Target, bacterial dihydrofolate reductase: MTDLRVSALVAMDENRIIGSNNQLPWHIPEDLKRFKELTTGHTVVMGRKTYESIPGKVRPLPNRKNVVVSRTPESLDVPAGVDAISSVKEWLDSCREGTVVLPSPEIWIIGGAQIYEETKSLWDELYLTVVHSTHQGDVYFPRFEDSFELVSQEDRPGYSFMRYKRL

Starting nanobody, numbered sequentially along its chain: QVKLQQSGGGLVQPGGSLRLSCAASESVRLSSAMGWYRQAPGNQRELVATITYGGTINYADSVKGRFTISRDNAKNTVYLQMNNLEPGDTAVYYCNLEQLYSSFVSLDYWGQGTQVTVSS

This is the structural model for those sequences.
């Protein structure tokens, strides 16, 4: 059995907006760099919409094991090395049993909204960027504060990096 | 896939003005920044100015107060108004578009370059 660490990674504004019309409403290069640094060499788990939003020339995300969640995984057109799955919980159980080989013990949940909602009970940690503004949007991050405690905060002009750990 | 078409530039006397423009071939994303870089012979390409879709602007110290960047999101176009030009502003000016497709993927696009020459 393998000790795995499941972390969610997300940026949201002060209204919990994580997207608007399938786009981010902000441009924060430091957050992009932080995402890459945290996830490189590890496993990233995302919904089909999120995977398909990645431009083809950088899809799958390089230097990371890509896992794509869909209710109909057999219908996904993914290259070899990318796992298509229907249940994150069942897939994670397979990882813990050793039947799925991972590049590291780190598993990063990277969205979208439905995947965050469906996997929230599985997260050990939450890495959250809070953008200190408000935006029009139609995609929200779920409430988590009842189950997680803040363990660090790094402030920047206009945003903060927050780390939460499950209570 | 996104193509940047630059226009403007040319030869001008010191103290003169020029306006550069750059149009993207398709709608740009909300999570984008457009800007201008320049490269003089023998030098590395250096930042001149950037502007985000939301209007956040940065200038290199060497051009503050003389250059103004602006952006027309409906036309997917960025402009650089260059006033009080000096011989040190002589360079090839390149338009840049950086688009974020998520919190974890960006792509850069570059224009073909436009020569600006400041000489008496």
């Amino acid at each position: 059995m393998t000790d795995l660490r499941v972390s969610a990674l997300v940026a949201m504004d002060e209204n919990r907006i994580i997207g608007s019309n399938n786009q981010l409403p902000w441009h924060i290069p430091e957050d992009l760099k932080r995402f890459k640094e945290l996830t490189t060499g590890h496993t990233v788990v995302m919904g089909r919409k999120t995977y398909e939003s990645i431009p083809g020339k950088v899809r799958p995300l390089p230097n990371r094991k890509n896992v794509v969640v869909s209710r109909t995984p057999e219908s996904l057109d993914v290259p070899a090395g990318v796992d298509a799955i229907s249940s994150v919980k069942e897939w994670l159980d397979s990882c813990r049993e050793g039947t799925v080989v991972l590049p590291s013990p780190e598993i990063w949940i990277i969205g979208g909204a439905q995947i965050y909602e469906e996997t929230k009970s599985l997260w050990d940690e939450l890495y959250l960027t809070v953008v200190h503004s408000t935006h029009q949007g139609d995609v929200y991050f779920p409430r988590f504060e009842d189950s997680f405690e803040l363990v660090s905060q790094e402030d920047r002009p206009g945003y903060s990096f927050m780390r939460y750990k499950r209570l | 896939q996104v193509k940047l078409q630059q226009s403007g530039g040319g030869l001008v006397q010191p103290g003169g003005s020029l306006r550069l423009s750059c149009a993207a071939s398709e709608s740009v994303r909300l999570s984008s920044a457009m800007g201008w870089y320049r490269q003089a012979p023998g030098n590395q390409r250096e930042l001149v100015a950037t502007i985000t879709y939301g209007g956040t602007i940065n200038y290199a110290d060497s051009v503050k107060g003389r250059f103004t960047i602006s952006r027309d999101n409906a036309k997917n176009t960025v402009y650089l108004q260059m006033n009080n030009l000096e011989p040190g502003d002589t360079a090839v000016y390149y338009c840049n578009l950086e688009q974020l497709y998520s919190s974890f993927v960006s792509l850069d696009y570059w224009g073909q370059g436009t020569q600006v020459t400041v000489s008496s």

Every structure and binding outcome described here came from computation, and none was measured in an experiment.

## Step 1: A33S/F104L/S106D

In the starting baseline, A33 in the binder's CDR1 loop rested against target H27. In CDR3, F104 sat among target F35, T50, I54, L61 and I110, while S106 grazed target L32. Together, the three mutations were predicted to impair binding severely, and they were discarded. The model found no reliable bound arrangement, so no single mutation could be blamed.

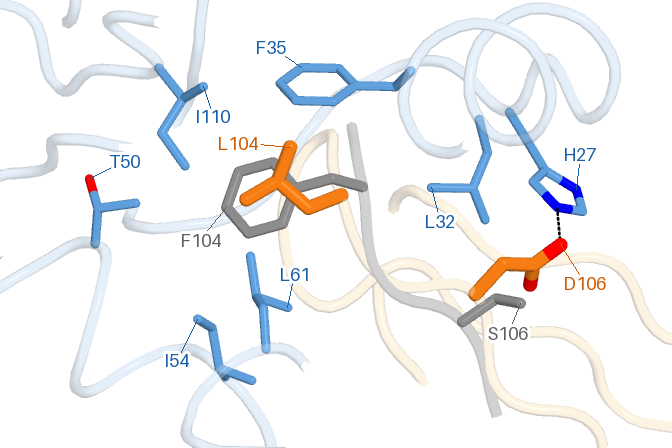
F104L and S106D are shown near target L32, F35 and I54, with old side chains in gray, new ones in orange and target residues in blue. The close-ups each come from a single predicted structure, whose polar contacts are dashed; only those that persist from model to model count as bonds in the text.

## Step 2: V105L

This mutation lengthened a CDR3 side chain that lay against target I54 and P55. By the model, the variant was less likely to bind, and valine stayed. Its placement on the target was uncertain. Since both residues are hydrophobic, shape may have mattered, with leucine reaching too far for the space.

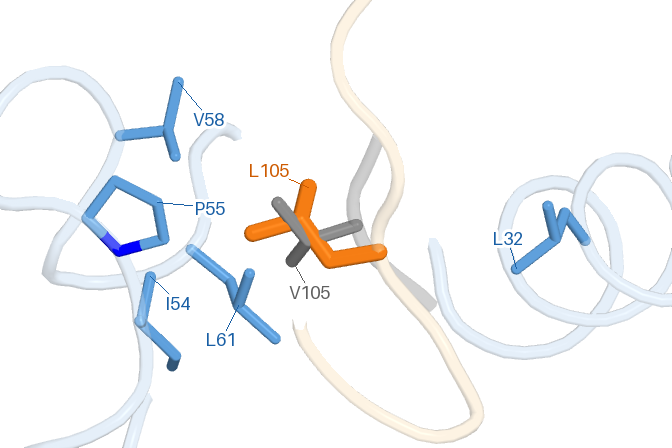
V105L is shown with target I54, P55 and V58.

## Step 3: E98D

Binder E98, in CDR3, formed a hydrogen bond with target H27. Shortening it to aspartate left predicted binding about the same, so the baseline kept E98. D98 preserved the bond and also leaned on the histidine, suggesting that either acid could reach this partner.

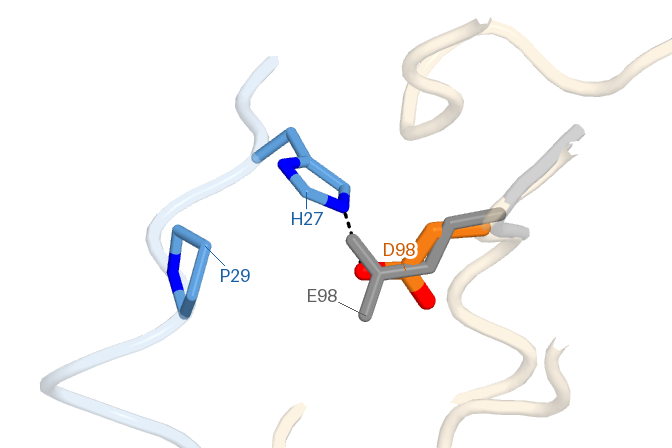
E98D is shown beside target H27 and P29.

## Step 4: S102L

S102 in CDR3 made only glancing contact with target L24. Leucine here was predicted to improve binding greatly, and the variant became the baseline.

L102 settled against target L24, probably supplying a nonpolar surface that serine lacked. Elsewhere, binder S31 gained a hydrogen bond to the backbone of target W26, and binder S103 gained one to target D31. Binder V105 exchanged its contact with target I54 for one with V58. Some of the benefit may therefore have come from the loops sitting differently.

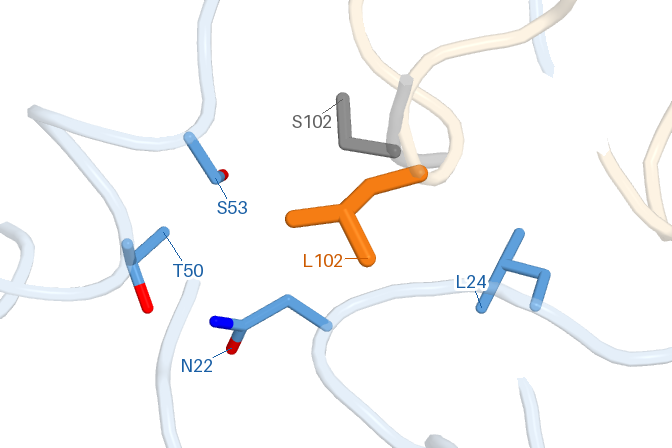
S102L is shown with target N22, L24, T50 and S53.

## Step 5: F104L

The ring of binder F104 occupied the largely hydrophobic pocket of target F35, T50, I54, L61 and I110. With leucine in its place, the design was about as likely to bind, by the model, and the baseline was unchanged. L104 reached only target F35 and I54, while binder L102 picked up target Q23. The pocket apparently did not require an aromatic ring.

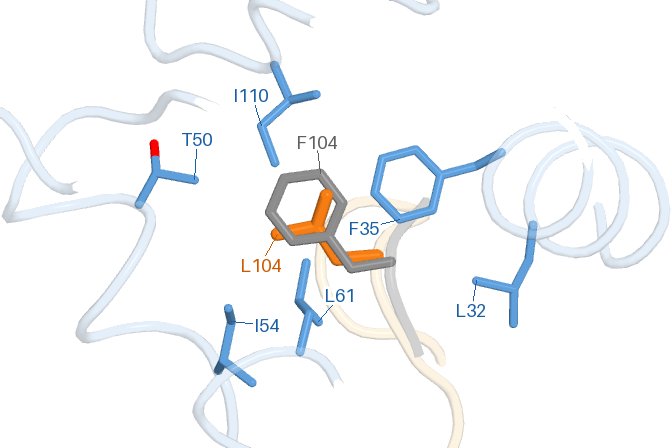
F104L is shown among target F35, T50, I54, L61 and I110.

## Step 6: L102V/S103T/V105Y

These CDR3 mutations replaced L102, which touched target L24, S103, which hydrogen-bonded to target D31, and V105, which touched target V58. The model judged the result far less likely to bind, and it was dropped. No dependable complex emerged. A shorter reach at 102, added branching at 103 or a bulky ring at 105 could each have disturbed the fit.

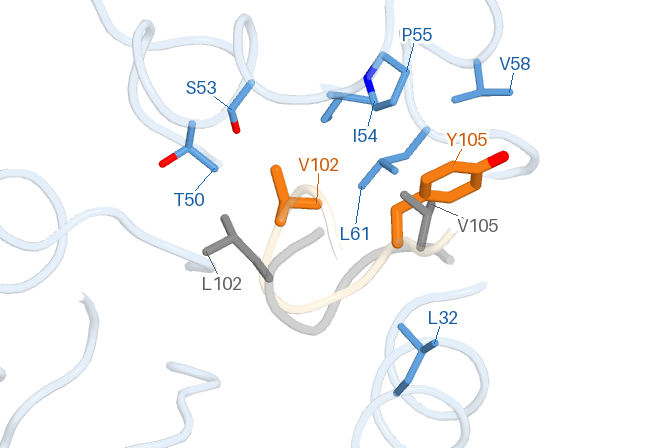
V105Y and L102V are shown with target T50, I54, P55 and V58.

## Step 7: Y101W

Y101 in CDR3 lay against target P55. Enlarging it to tryptophan made no appreciable difference to predicted binding, and tyrosine was retained. W101 met the same proline. Aromatic rings often stack well on proline, and the larger one seemed to find nothing extra.

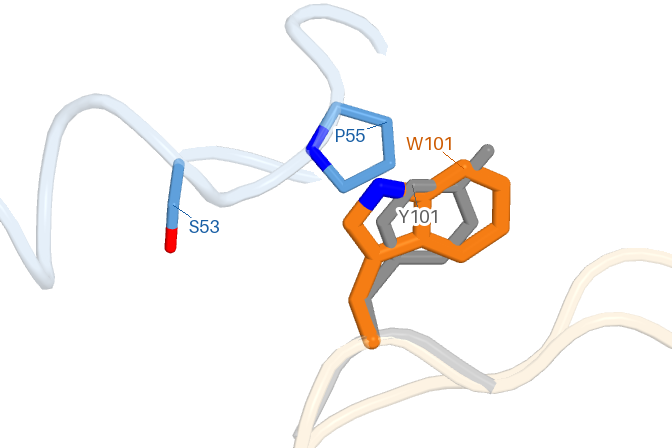
Y101W is shown next to target S53 and P55.

## Step 8: L107D

Aspartate replaced a CDR3 leucine that contacted target P55 and K57. The mutation was predicted to impair binding sharply and was rejected. The model could not place the variant with confidence. A nearby lysine might suggest a salt bridge, but leucine probably covered the proline ring and the lysine's hydrocarbon stem, surfaces poorly suited to a charged group.

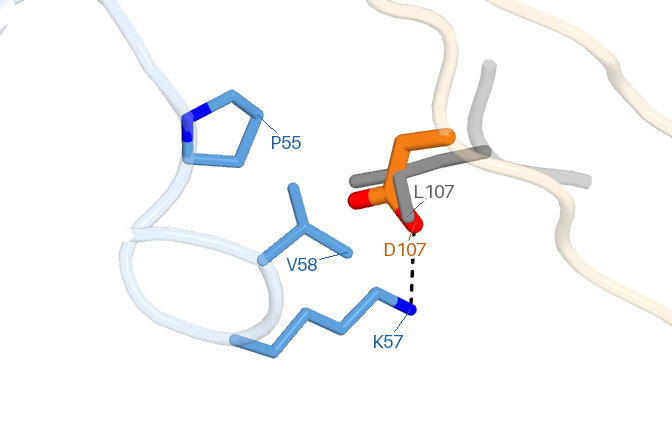
L107D is shown with target P55, K57 and V58.

## Step 9: S31L

Binder S31, in CDR1, touched target L24 and hydrogen-bonded to the backbone of target W26. Leucine made the design much less likely to bind, by the model, so the baseline stood. There was no trustworthy structure to inspect. A plausible explanation was that leucine crowded the target backbone while offering no side-chain hydrogen bond.

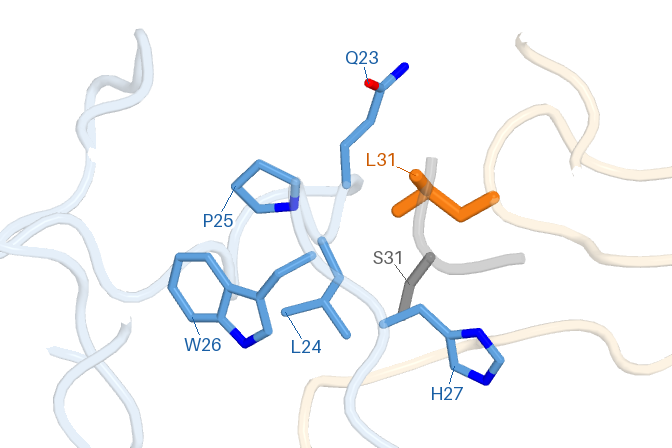
S31L is shown alongside target Q23, L24, P25, W26 and H27.

## Step 10: S32R/S106Y/L107I

Binder S32 in CDR1 and S106 in CDR3 only brushed target H27 and L32, respectively, while binder L107 rested on target P55 and K57. The combination was predicted to impair binding heavily and was not kept. It yielded no convincing binding mode. Either serine may have had little room to grow, or isoleucine's different branching may have spoiled the fit.

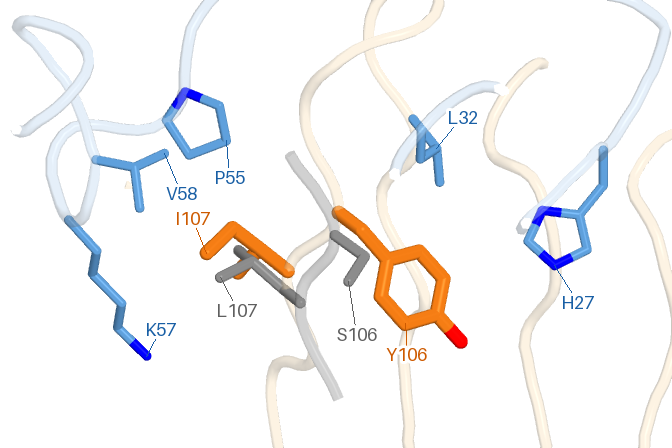
L107I and S106Y are shown with target L32, P55, K57 and V58.

## Step 11: S31D/E98D/L100F

Binder S31 contacted target L24 and the W26 backbone. Binder E98 hydrogen-bonded to target H27, and binder L100 lay against that same histidine. By the model, the triple mutant was more likely to bind, and it became the baseline.

Binder D31 touched target Q23 and L24 and hydrogen-bonded to the L24 backbone through both its side chain and its main chain. Its main chain also bonded to target H27. Binder D98 touched H27 without the former hydrogen bond, while F100 spread across target H27, I28, P29 and L32. Binder L30 and L102 both gained packing against target Q23. The polar network and the broader ring were both plausible contributors, but this step did not separate their effects.

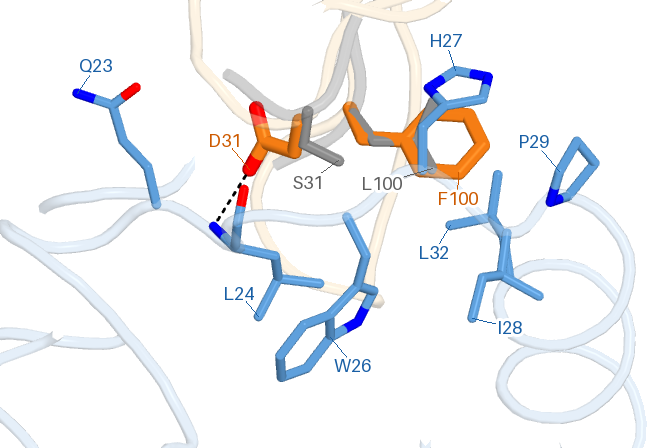
S31D and L100F are shown with target Q23, L24, H27, I28, P29 and L32.

## Step 12: S103P

S103 in CDR3 held a hydrogen bond to target D31. Proline was predicted to impair binding, and serine remained. P103 lost that bond and leaned on target L24 instead. The new contact apparently could not offset the missing hydroxyl, or the constraint proline places on a loop's backbone.

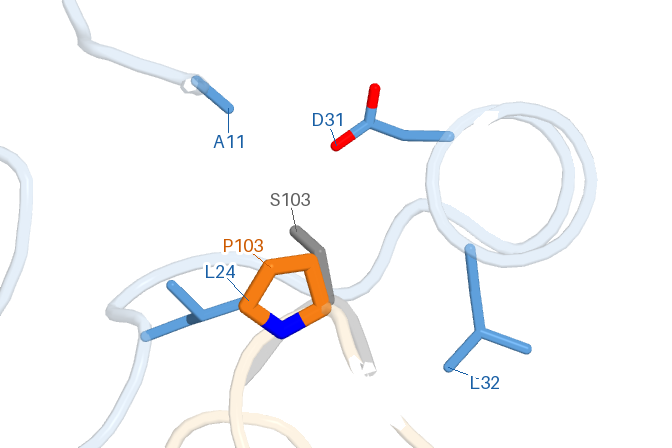
S103P is shown with target L24, D31 and L32.

## Step 13: D31F

Binder D31 lay against target Q23 and L24, with hydrogen bonds to L24 and H27. With phenylalanine there, the nanobody was far less likely to bind, by the model, and aspartate was kept. No well-defined complex was predicted. Taken with S31L, this suggested that the site suited a small polar residue better than a large hydrophobic one.

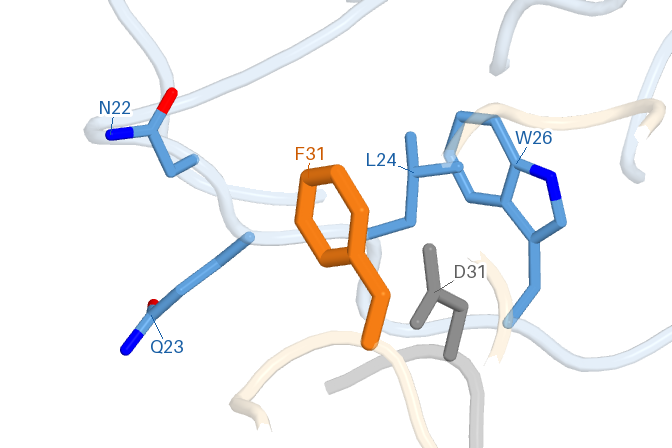
Binder mutation D31F is shown near target N22, Q23, L24 and W26.

## Step 14: D98G

This mutation removed the CDR3 side chain at 98, which rested against target H27. It was predicted to impair binding greatly and was set aside. The binder's position became uncertain. Glycine may have cost both the histidine contact and some loop rigidity, whereas glutamate and aspartate had each been accommodated.

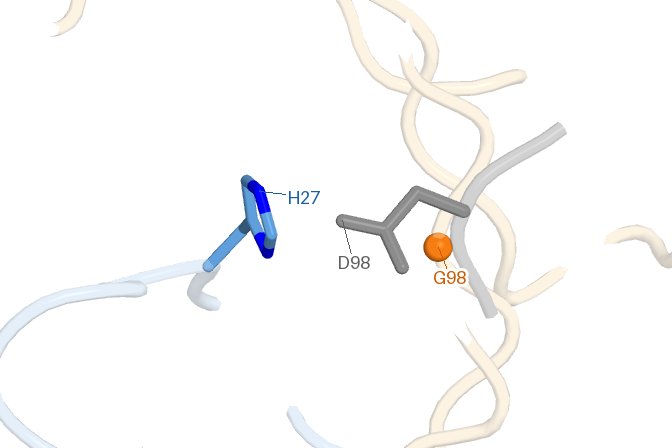
D98G is shown beside target H27.

## Step 15: F104V

Binder F104 still contacted target F35, T50, I54, L61 and I110. Valine left the design about equally likely to bind, by the model, and was not adopted. V104 retained target F35, I54 and L61. Binder L102 gained target T50, while T52 in CDR2 lost its contact with target H27. Again, a smaller hydrophobic residue seemed sufficient.

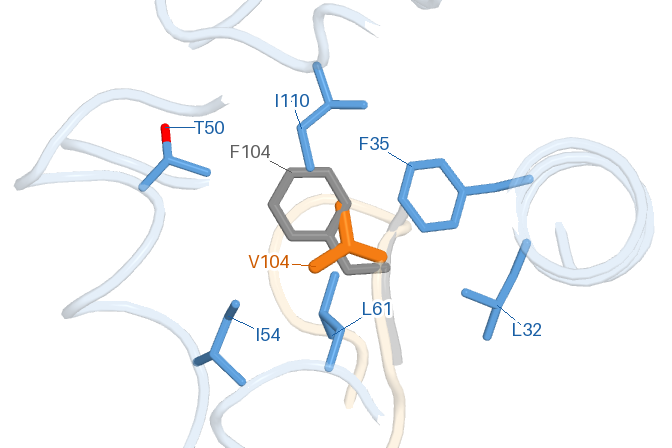
F104V is shown among target F35, T50, I54, L61 and I110.

## Step 16: T52V/S103Y/S106D

In the baseline, binder T52 touched target H27, binder S103 hydrogen-bonded to target D31, and binder S106 skimmed target L32. Changing all three was predicted to impair binding severely, so none was carried forward. The model gave no credible placement. Tyrosine may have been too large at 103, and aspartate may have been unwelcome near a nonpolar residue. S106D had also appeared in step 1, but it was not isolated in either case.

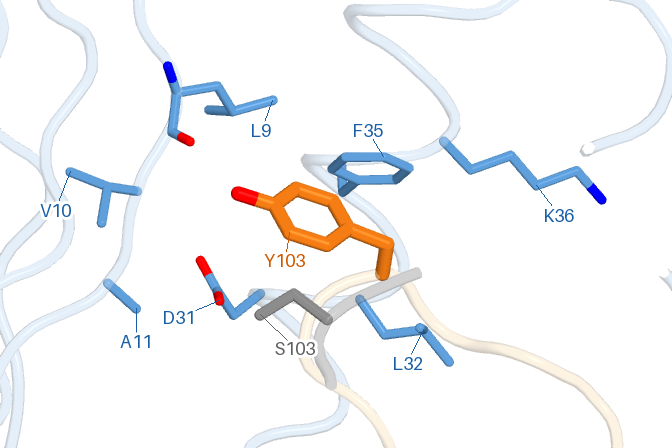
S103Y is shown with the variant laid onto the earlier design's pose, near target A11, D31, L32 and F35.

## Step 17: F104L

Leucine again replaced the binder phenylalanine that sat among target F35, T50, I54, L61 and I110, now on the baseline carrying S31D/E98D/L100F. The mutation was predicted to improve binding, and the variant became the baseline.

L104 touched target F35 and I54, binder L102 reached target T50, and the backbone of binder D98 gained a hydrogen bond to target H27. Binder D31 lost its side-chain bond to target L24 and its backbone bond to target H27, and binder T52 also lost touch with H27. Leucine's own contacts matched those in step 5, so they did not explain the different outcome. Its value seemed to depend on the surrounding mutations.

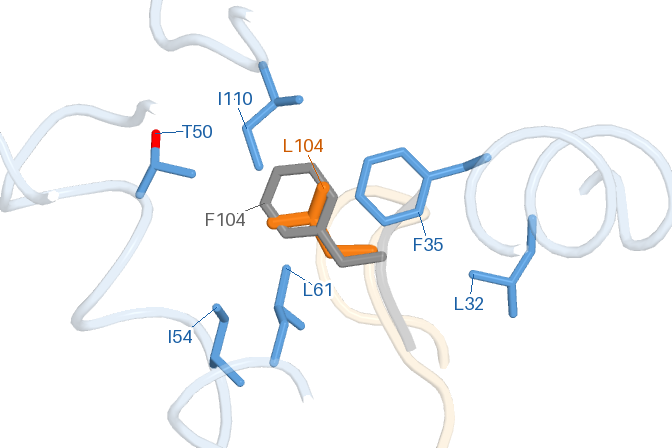
F104L is shown with target L32, F35, I54 and L61.

The best design overall carried S31D/E98D/L100F/S102L/F104L. By the model, it was far more likely to bind than the starting nanobody, and its interface was predicted with confidence.

Final sequence: QVKLQQSGGGLVQPGGSLRLSCAASESVRLDSAMGWYRQAPGNQRELVATITYGGTINYADSVKGRFTISRDNAKNTVYLQMNNLEPGDTAVYYCNLDQFYLSLVSLDYWGQGTQVTVSS

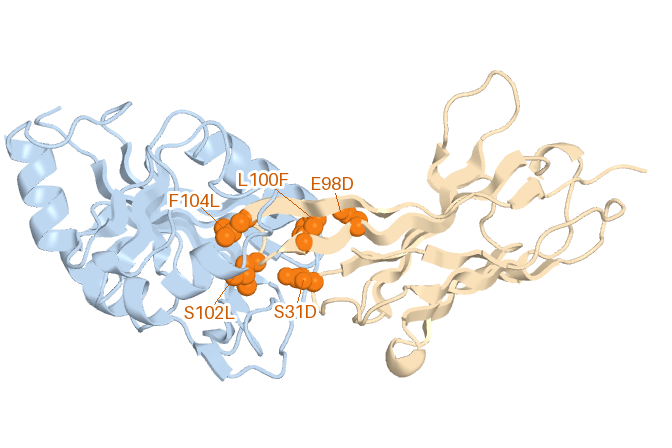
The whole final complex is shown with the target in pale blue, the binder in pale orange and the side chains that differ from the start as orange spheres.

Against this target, the predictions favored polar contacts along the target's N22 to H27 loop. Binder R29 and the backbone of L30 bonded to target N22 and Q23, although neither was varied. Binder position 31 suited a small polar residue beside target L24, and position 98 suited an acid facing target H27.

Further along CDR3, they favored hydrophobic side chains of fitting size. Leucine at 102, against target L24, gave the clearest single gain. Phenylalanine at 100 covered target H27, I28, P29 and L32, though it was never tested alone. Either aromatic residue served at 101, and valine at 105 and leucine at 107 met target P55, K57 and V58. Position 104 accepted phenylalanine, valine or leucine near target F35 and I54, with leucine preferred in the final context.

The predictions argued against large hydrophobic residues at binder position 31, glycine at 98, proline in place of serine at 103, leucine at 105 and aspartate at 107. Changes at binder positions 32, 33, 52 and 106 appeared only in unfavorable combinations, so their individual effects remained unknown.